# Shaping an antibody Fv against ribosomal protein S17e

The target is the archaeal 30S ribosomal protein S17e: MGRIKSALIKRTSHQLLKEDNDFTDSFDYNKKLLKDTMPSKKTRNKIAGYLARLKKAETKKHEKDASPTQPKPEER

The starting Fv, numbered sequentially along each chain, is: VH: QVQLVESGGGVVRPGRSLRLSCAASGFNFGTNKMNWVRQAPGKGLEWVAYISMRGRSIYYRDSVKGRFTISRDDSKNTLYLQMNSLRTEDTAVYYCARNSFELTDKELLLIGMDVWGLGTTVTVSS VL: DIVMTQSPLSLSVTPGEPASISCRSSQSLVYAGGQNLLDWYLQKPGHSPQLLIYLATYRFSGVPDRFSGSGSGTEYTLKISRVEAEDVGVYYCMQSLQTPYTFGQGTKLEIK

This is the structural model for those sequences.
């Protein structure tokens, strides 16, 4: 299990999901989206992996509910 | 090396249409939110629309809603603005601009519009 | 919509002297973790806008350290410690907290 600043990894991943992102449950896909935005390859990989896990959990939670997005102005 | 280039501007009468293009190079286009910002002659900057990474979220200023359509083709590294039912008040230089982000050892930085194109001019006149 | 109000709208400065531009928002620009979603842009004559300051206080890469941003909540300031001839142009603040994103009216900086 990795020990590198897991609080930063978790906080960053949740913040990225809030930013109207297109991250998925695919580690490799998320890794590509994060290219050139991270301080190290290790940090990029940890965030990409955590995002994938959060998306897998999100997908299971929404399998019964396919509600679309809302039209109002968005706060970041 | 990082570059945005707009095209498709021109002179048209009210009620006509134009399609603007913004060609991106030198960066990973698919990971950026993209904006259109316009500037009427002698006036300030006005945000027009944005589109999220891969186009899942789209927002417009009220005055263009229903007339303008922002879109992106990530395989061509190109951003578009379809402008229908043009009005004289749409006369402006139109810029495309990217947003970016960067993680430091402490926090995620939401960097503003850090790359802008040179602009393309749209003139709508009788 | 969040209204952004800049003052002054015009500024004439002797080279080497400081300049200060204020920007007020009609509501707080504070985002998650206390970040303020307020940017500063400069548009030099005949050019596209360029980013100077983001998150109210961070200098963008390549921006000289004579530029600094401060403020939080609804009140923000851009300062230039020693104005140079290349600083001429129109300065805009912009909020990106919520759509529609909005700019201030602009502040034109000229050299005396």
């Amino acid at each position: 299990m990795g020990r590198i600043k897991s609080a930063l990894i978790k906080r960053t991943s949740h913040q990225l999901l809030k930013e109207d992102n297109d991250f998925t449950d695919s580690f490799d896909y998320n890794k590509k989206l994060l290219k050139d935005t991270m301080p190290s390859k290790k940090t990029r990989n940890k965030i990409a992996g955590y995002l994938a896990r959060l998306k897998k959990a999100e997908t299971k939670k929404h399998e019964k509910d396919a509600s679309p997005t809302q039209p109002k102005p968005e706060e970041r | 090396q990082v570059q945005l280039v707009e095209s498709g501007g021109g002179v048209v009468r009210p009620g006509r249409s134009l399609r603007l293009s913004c060609a991106a190079s030198g960066f990973n286009f698919g990971t950026n939110k993209m904006n259109w910002v316009r500037q009427a002659p002698g006036k300030g900057l006005e945000w027009v629309a944005y589109i999220s990474m891969r186009g899942r979220s789209i927002y417009y200023r009220d005055s263009v809603k229903g007339r303008f359509t922002i879109s992106r083709d990530d395989s061509k590294n190109t951003l578009y603005l379809q402008m229908n039912s043009l009005r004289t008040e749409d006369t402006a230089v139109y810029y495309c601009a990217r947003n970016s982000f960067e993680l430091t050892d402490k926090e995620l930085l939401l960097i503003g519009m850090d790359v802008w194109g040179l602009g393309t001019t749209v003139t709508v006149s009788s | 919509d969040i209204v952004m109000t800049q003052s002054p709208l015009s500024l004439s400065v002797t080279p080497g002297e400081p300049a200060s531009i204020s920007c007020r928002s009609s509501q707080s620009l504070v985002y998650a973790g206390g970040q303020n979603l307020l940017d500063w842009y400069l548009q030099k004559p005949g050019h596209s806008p360029q980013l100077l300051i983001y998150l109210a206080t961070y200098r963008f890469s390549g921006v000289p350290d004579r530029f600094s941003g401060s403020g939080s909540g609804t009140e923000y300031t851009l300062k230039i410690s020693r104005v140079e001839a290349e600083d001429v142009g129109v300065y805009y603040c912009m909020q990106s907290l919520q759509t529609p994103y909005t700019f201030g009216q602009g502040t034109k900086l000229e050299i005396k």

All structures and binding effects here are model predictions, so experiments might tell a different story.

## The heavy-chain loops and the target's first helix

Heavy Leu108, in CDR-H3, rests against Thr12, Gln15 and Leu16 on a target helix. Suppose we swap leucine 108 to glutamate: is binding predicted to drop?

Yes, sharply. The variant has no reliable docked position, probably because a charged group is costly to bury against target Leu16.

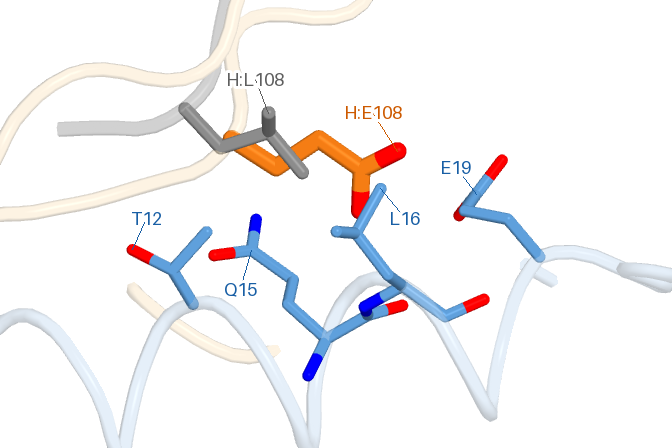
Heavy leucine 108 to glutamate, overlaid on the parent's pose, with the old side chain gray, the new one orange, and target Thr12, Gln15, Leu16 and Glu19 blue. Throughout, dashed lines are the polar contacts of just the one model drawn; the text goes by what most predictions agree on, which may be fewer bonds.

Heavy Lys33, in CDR-H1, forms a salt bridge with target Glu19. Would lysine 33 to histidine make the Fv a better or worse binder?

Far worse, by prediction, and its placement becomes uncertain. Shorter and mostly neutral, histidine likely cannot replace that charge pair.

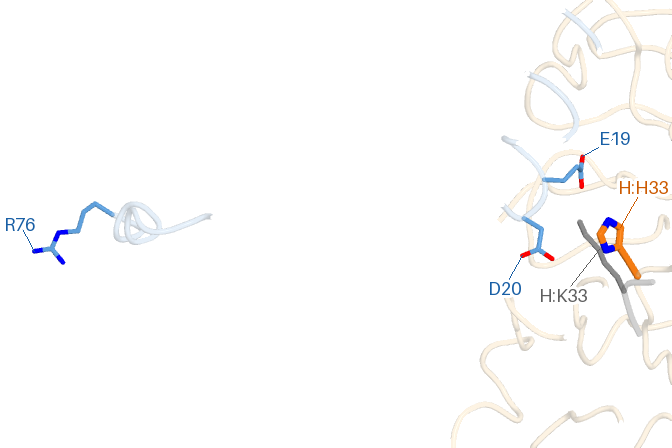
Heavy lysine 33 to histidine, near target Glu19, Asp20 and Arg76.

The backbone of heavy Lys106 hydrogen-bonds to target Arg11. Do you think lysine 106 to tryptophan pushes affinity up or down?

Predicted affinity goes down, and no dependable pose emerges. A backbone bond does not explain why the side chain matters.

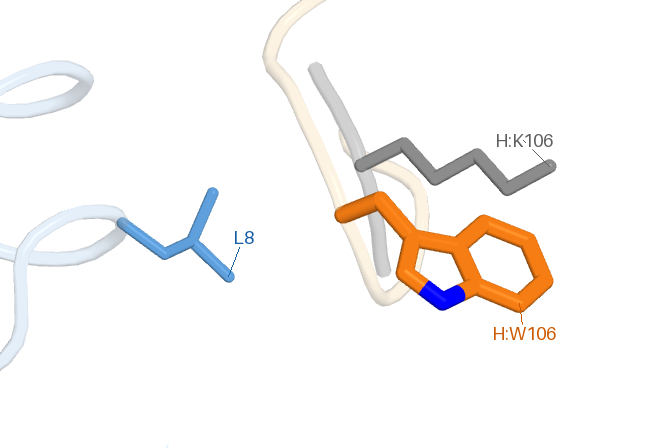
Heavy lysine 106 to tryptophan, beside target Leu8.

Heavy Arg54, in CDR-H2, lies against target Asp22 in the loop after the helix. Does arginine 54 to leucine weaken or strengthen binding?

It strengthens modelled binding, so this variant becomes the parent sequence, on which further swaps are built and judged. Leucine keeps the Asp22 contact, adds a backbone hydrogen bond to it and reaches target Leu33. That nonpolar packing may outweigh two lost contacts, heavy Ser57 with target Asp20 and light Gln35 with target Gln15.

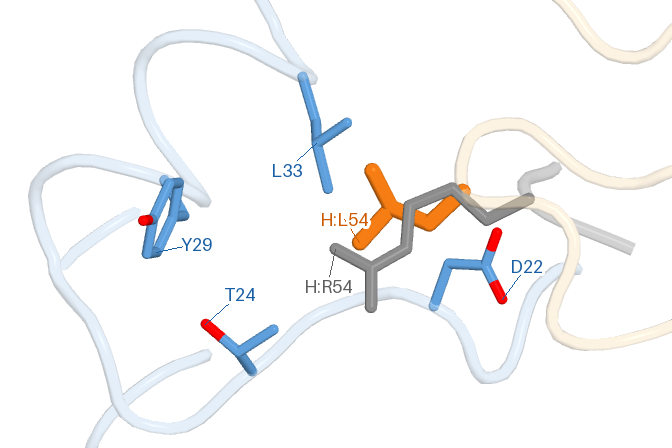
Heavy arginine 54 to leucine, with target Asp22, Thr24, Tyr29 and Leu33.

## The target's tail and acidic loop

Light Leu37, in CDR-L1, leans on the target's terminal Arg76. Does the leucine 37 to histidine variant gain or lose affinity?

It loses predicted affinity. Histidine only grazes target Glu19, suggesting that leucine better supports the long arginine side chain.

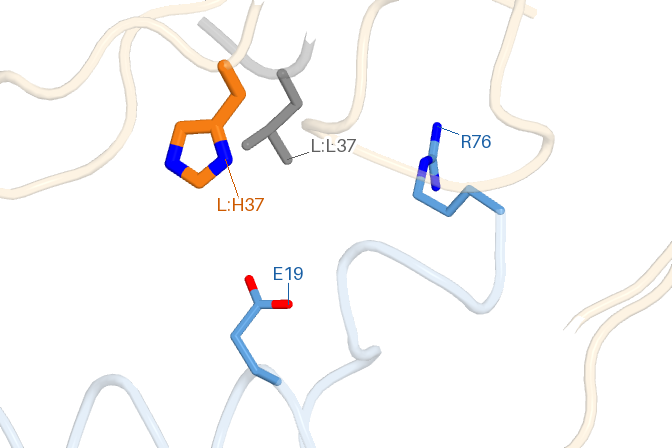
Light leucine 37 to histidine, with target Glu19 and Arg76.

Light Ser96, in CDR-L3, just brushes target Arg76 in this parent. Does serine 96 to arginine compromise recognition?

Yes, recognition is predicted to suffer. The arginine finds no lasting partner, and packing against target Leu33, Glu74 and Arg76 is lost elsewhere. Repulsion from Arg76 may displace the tail.

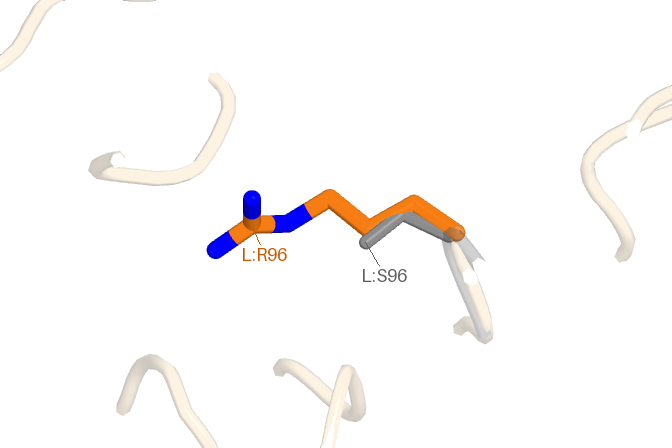
Light serine 96 to arginine, with the parent overlaid on the new pose and no target residue close enough to draw.

Heavy Leu54 touches target Asp22 and Leu33, while light Leu97 skims the tail from Glu74 to Arg76. If we swap heavy leucine 54 to tryptophan and light leucine 97 to glycine, is binding expected to fall?

Yes, steeply, with no trustworthy model of the complex. Tryptophan may be too large, or glycine may loosen CDR-L3; this variant cannot separate the two.

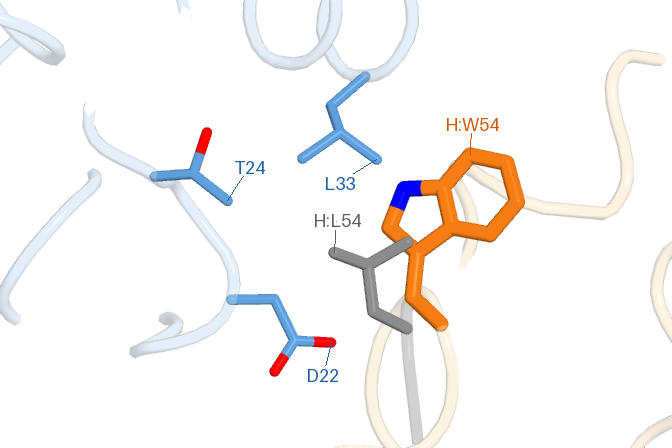
Heavy leucine 54 to tryptophan, overlaid on the parent's pose near target Asp22, Thr24 and Leu33.

Heavy Arg56 contacts target Asp22 and hydrogen-bonds to its backbone, close to the target's positive Lys55. Light Thr99 touches target Glu74. Would heavy arginine 56 to lysine with light threonine 99 to glutamate bind better or worse?

Worse, the prediction says. Lys56 stays on Asp22, but Glu99 makes no stable contact, perhaps repelled by Glu74. Although heavy Met53 gains a backbone bond to target Asp20, CDR-H3 loses contacts with target Leu34 and Thr37, and light Tyr31 leaves Arg76. Either swap could be responsible.

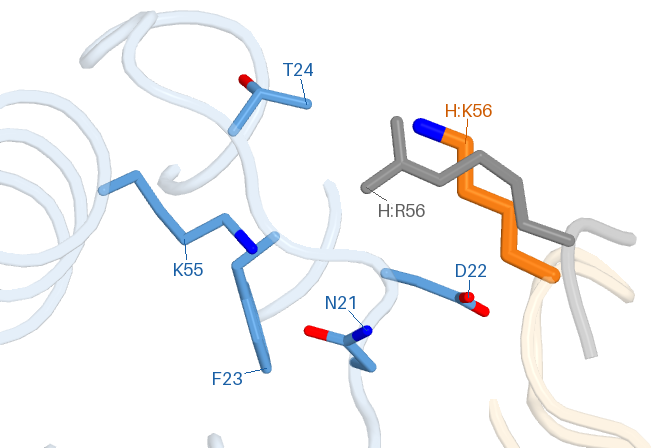
Heavy arginine 56 to lysine, with target Asn21 through Thr24 and Lys55.

## The nonpolar patch and its rim

Heavy Phe101 nestles against target Leu16, Leu34 and Thr37. Which way would you expect phenylalanine 101 to leucine to move affinity?

Down, in the model. Only the Thr37 contact survives, so the smaller side chain apparently falls short of both target leucines here.

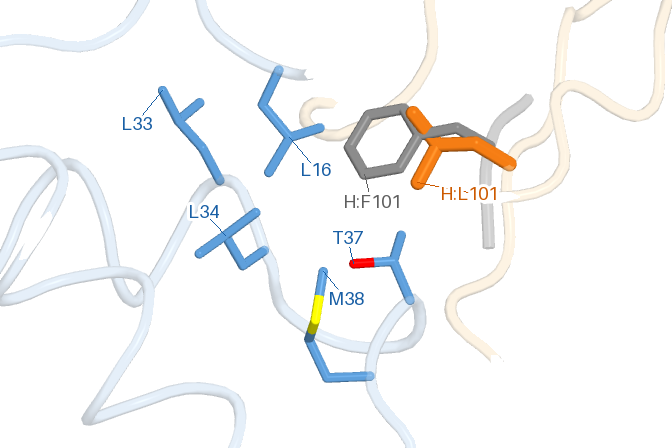
Heavy phenylalanine 101 to leucine, among target Leu16, Leu33, Leu34, Thr37 and Met38.

Heavy Arg56 sits on target Asp22, and heavy Leu108 on target Gln15 and Leu16. Does pairing arginine 56 to phenylalanine with leucine 108 to phenylalanine weaken or strengthen binding?

It weakens computed binding. Both rings keep those partners, and Phe108 adds target Thr12, but the pose shifts. Other heavy residues trade contacts with target Phe23, Leu33 and Leu34 for Thr37 and Met38. Either ring might be nudging the Fv off its nonpolar seat.

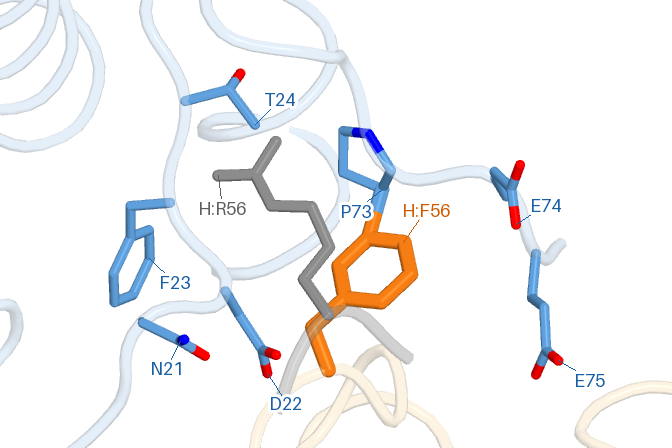
Heavy arginine 56 to phenylalanine, with target Asn21 through Thr24 and Pro73 through Glu75.

Heavy Thr31 touches target Leu33. Is affinity gained or lost with threonine 31 to arginine?

It is predicted to be lost. Arginine keeps that contact and adds a hydrogen bond to the backbone of target Lys32, so the contacts do not explain the decline.

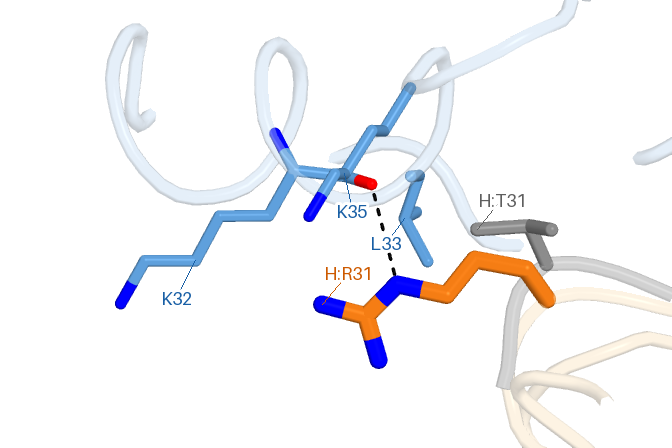
Heavy threonine 31 to arginine, near target Lys32, Leu33 and Lys35.

## Around CDR-L1 and CDR-H3

Light Gly33 has no consistent contact with the target. Does glycine 33 to tyrosine compromise recognition?

No, predicted recognition improves, and the swap joins the parent sequence. Tyrosine lies against target Arg11 and Gln15, and light Gln35 regains its hydrogen bond to Gln15. The ring likely covers helix surface that glycine cannot reach.

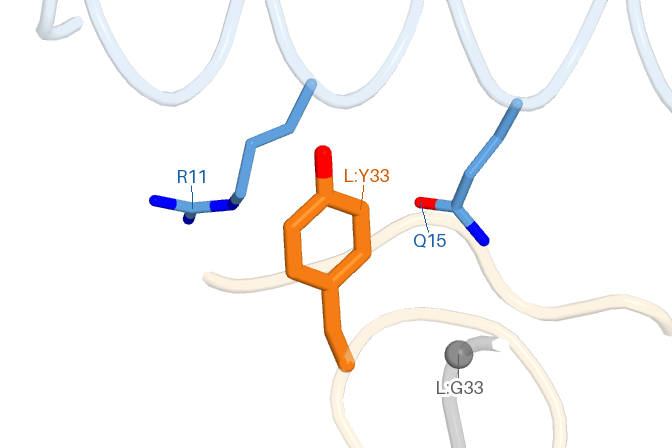
Light glycine 33 to tyrosine, with target Arg11 and Gln15.

Heavy Asn99 has no regular target partner, while light Tyr31 touches target Lys18 and hydrogen-bonds to Glu19. Assume we swap heavy asparagine 99 to glutamate and light tyrosine 31 to asparagine: is binding predicted to drop?

No, it is predicted to rise, and both swaps carry forward. Glu99 forms a salt bridge with target Arg76, while Asn31 only brushes Gln15 and Arg76. Heavy Met53 gains a backbone bond to target Asp20, and heavy Leu103 leaves target Leu8. The salt bridge is a plausible contributor, but neither swap is tested alone.

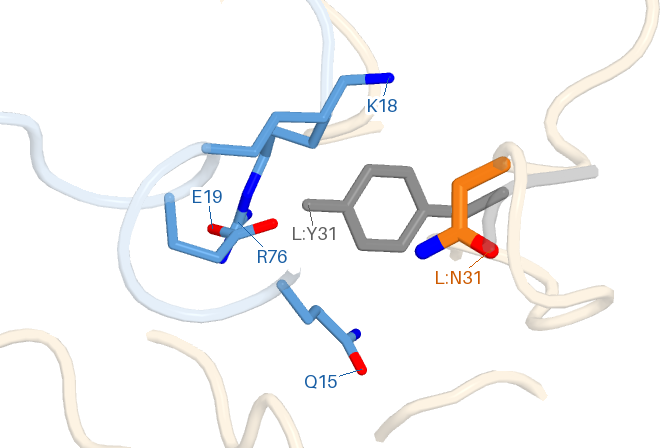
Light tyrosine 31 to asparagine, with target Gln15, Lys18, Glu19 and Arg76.

Heavy Arg56 rests on target Asp22. Heavy Leu103 contacts target Thr12, Met38 and Pro39, and pairs backbones with Thr37. Would arginine 56 to serine plus leucine 103 to isoleucine make a better or worse binder?

A much worse one, by prediction. Serine hydrogen-bonds to Asp22, and isoleucine keeps the backbone pairing while trading Pro39 for target Ile47. Isoleucine's branching may fit poorly, but these modest changes explain little, and neither swap can be singled out.

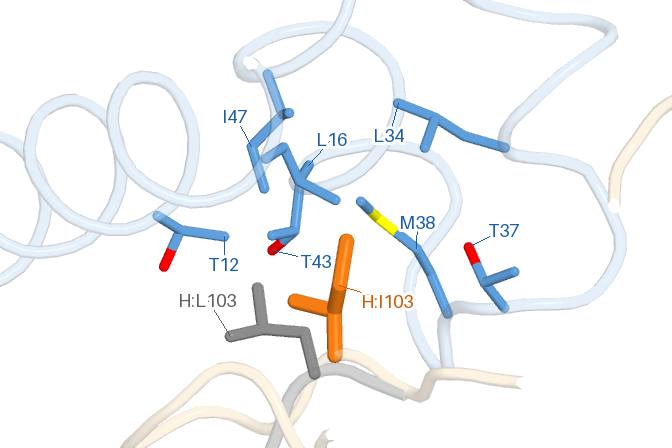
Heavy leucine 103 to isoleucine, among target Thr12, Leu16, Leu34, Thr37, Met38, Thr43 and Ile47.

Heavy Phe101 still meets target Leu16, Leu34 and Thr37. On the current parent sequence, do you think phenylalanine 101 to leucine pushes affinity up or down?

Neither, it seems: predicted affinity stays about level. Leucine loses Leu34, and heavy Leu54 loses target Tyr29. This time, however, Leu101 holds Leu16 as well as Thr37, which may explain the milder result.

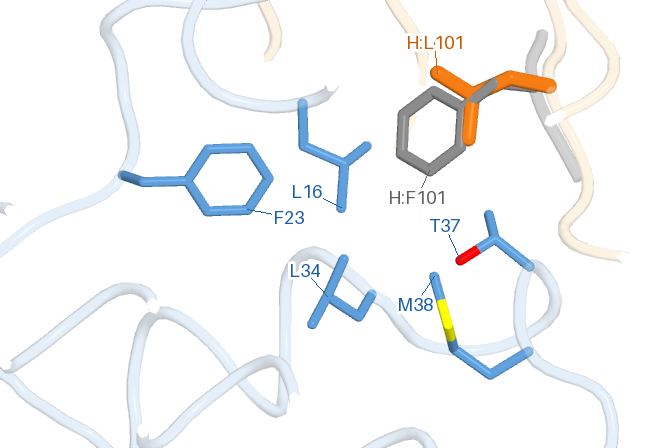
Heavy phenylalanine 101 to leucine, with target Leu16, Phe23, Leu34, Thr37 and Met38.

## The whole interface

The best variant carries heavy Leu54 and Glu99 with light Asn31 and Tyr33. It is predicted to bind far better than the start, with moderate confidence in its modelled interface.

Its sequence is: VH: QVQLVESGGGVVRPGRSLRLSCAASGFNFGTNKMNWVRQAPGKGLEWVAYISMLGRSIYYRDSVKGRFTISRDDSKNTLYLQMNSLRTEDTAVYYCARESFELTDKELLLIGMDVWGLGTTVTVSS VL: DIVMTQSPLSLSVTPGEPASISCRSSQSLVNAYGQNLLDWYLQKPGHSPQLLIYLATYRFSGVPDRFSGSGSGTEYTLKISRVEAEDVGVYYCMQSLQTPYTFGQGTKLEIK

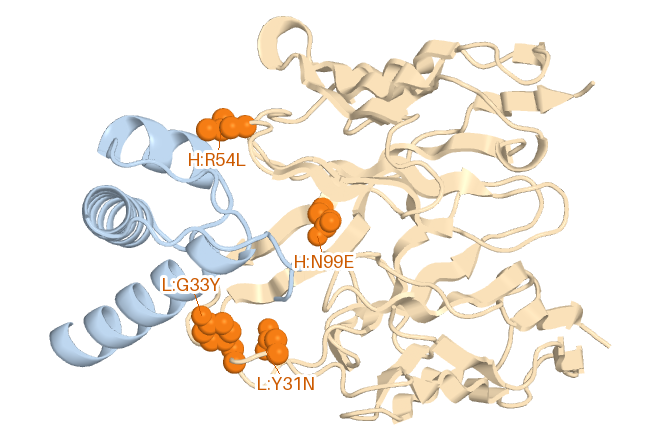
The final complex, with the target pale blue, the Fv pale orange and side chains that differ from the start as orange spheres.

The predictions favor a nonpolar CDR-H3 against target Thr12, Leu16, Leu34 and Met38. That means leucines at heavy 103 and 108, and phenylalanine at 101, where tolerance of leucine depends on the surrounding sequence. CDR-H2 holds target Asp22 largely through backbone bonds, with leucine preferred over arginine at heavy 54.

Around that core, they favor tyrosine at light 33 against the helix, lysine at heavy 33 near target Glu19, and leucine at light 37 beside target Arg76. Glutamate at heavy 99, favored together with asparagine at light 31, gives Arg76 an opposite charge.

They disfavor an acid at heavy 108, tryptophan at heavy 106, and arginine at heavy 31 or light 96. Keeping heavy Arg56 and Leu103 is the cautious choice, though that evidence comes only from paired swaps.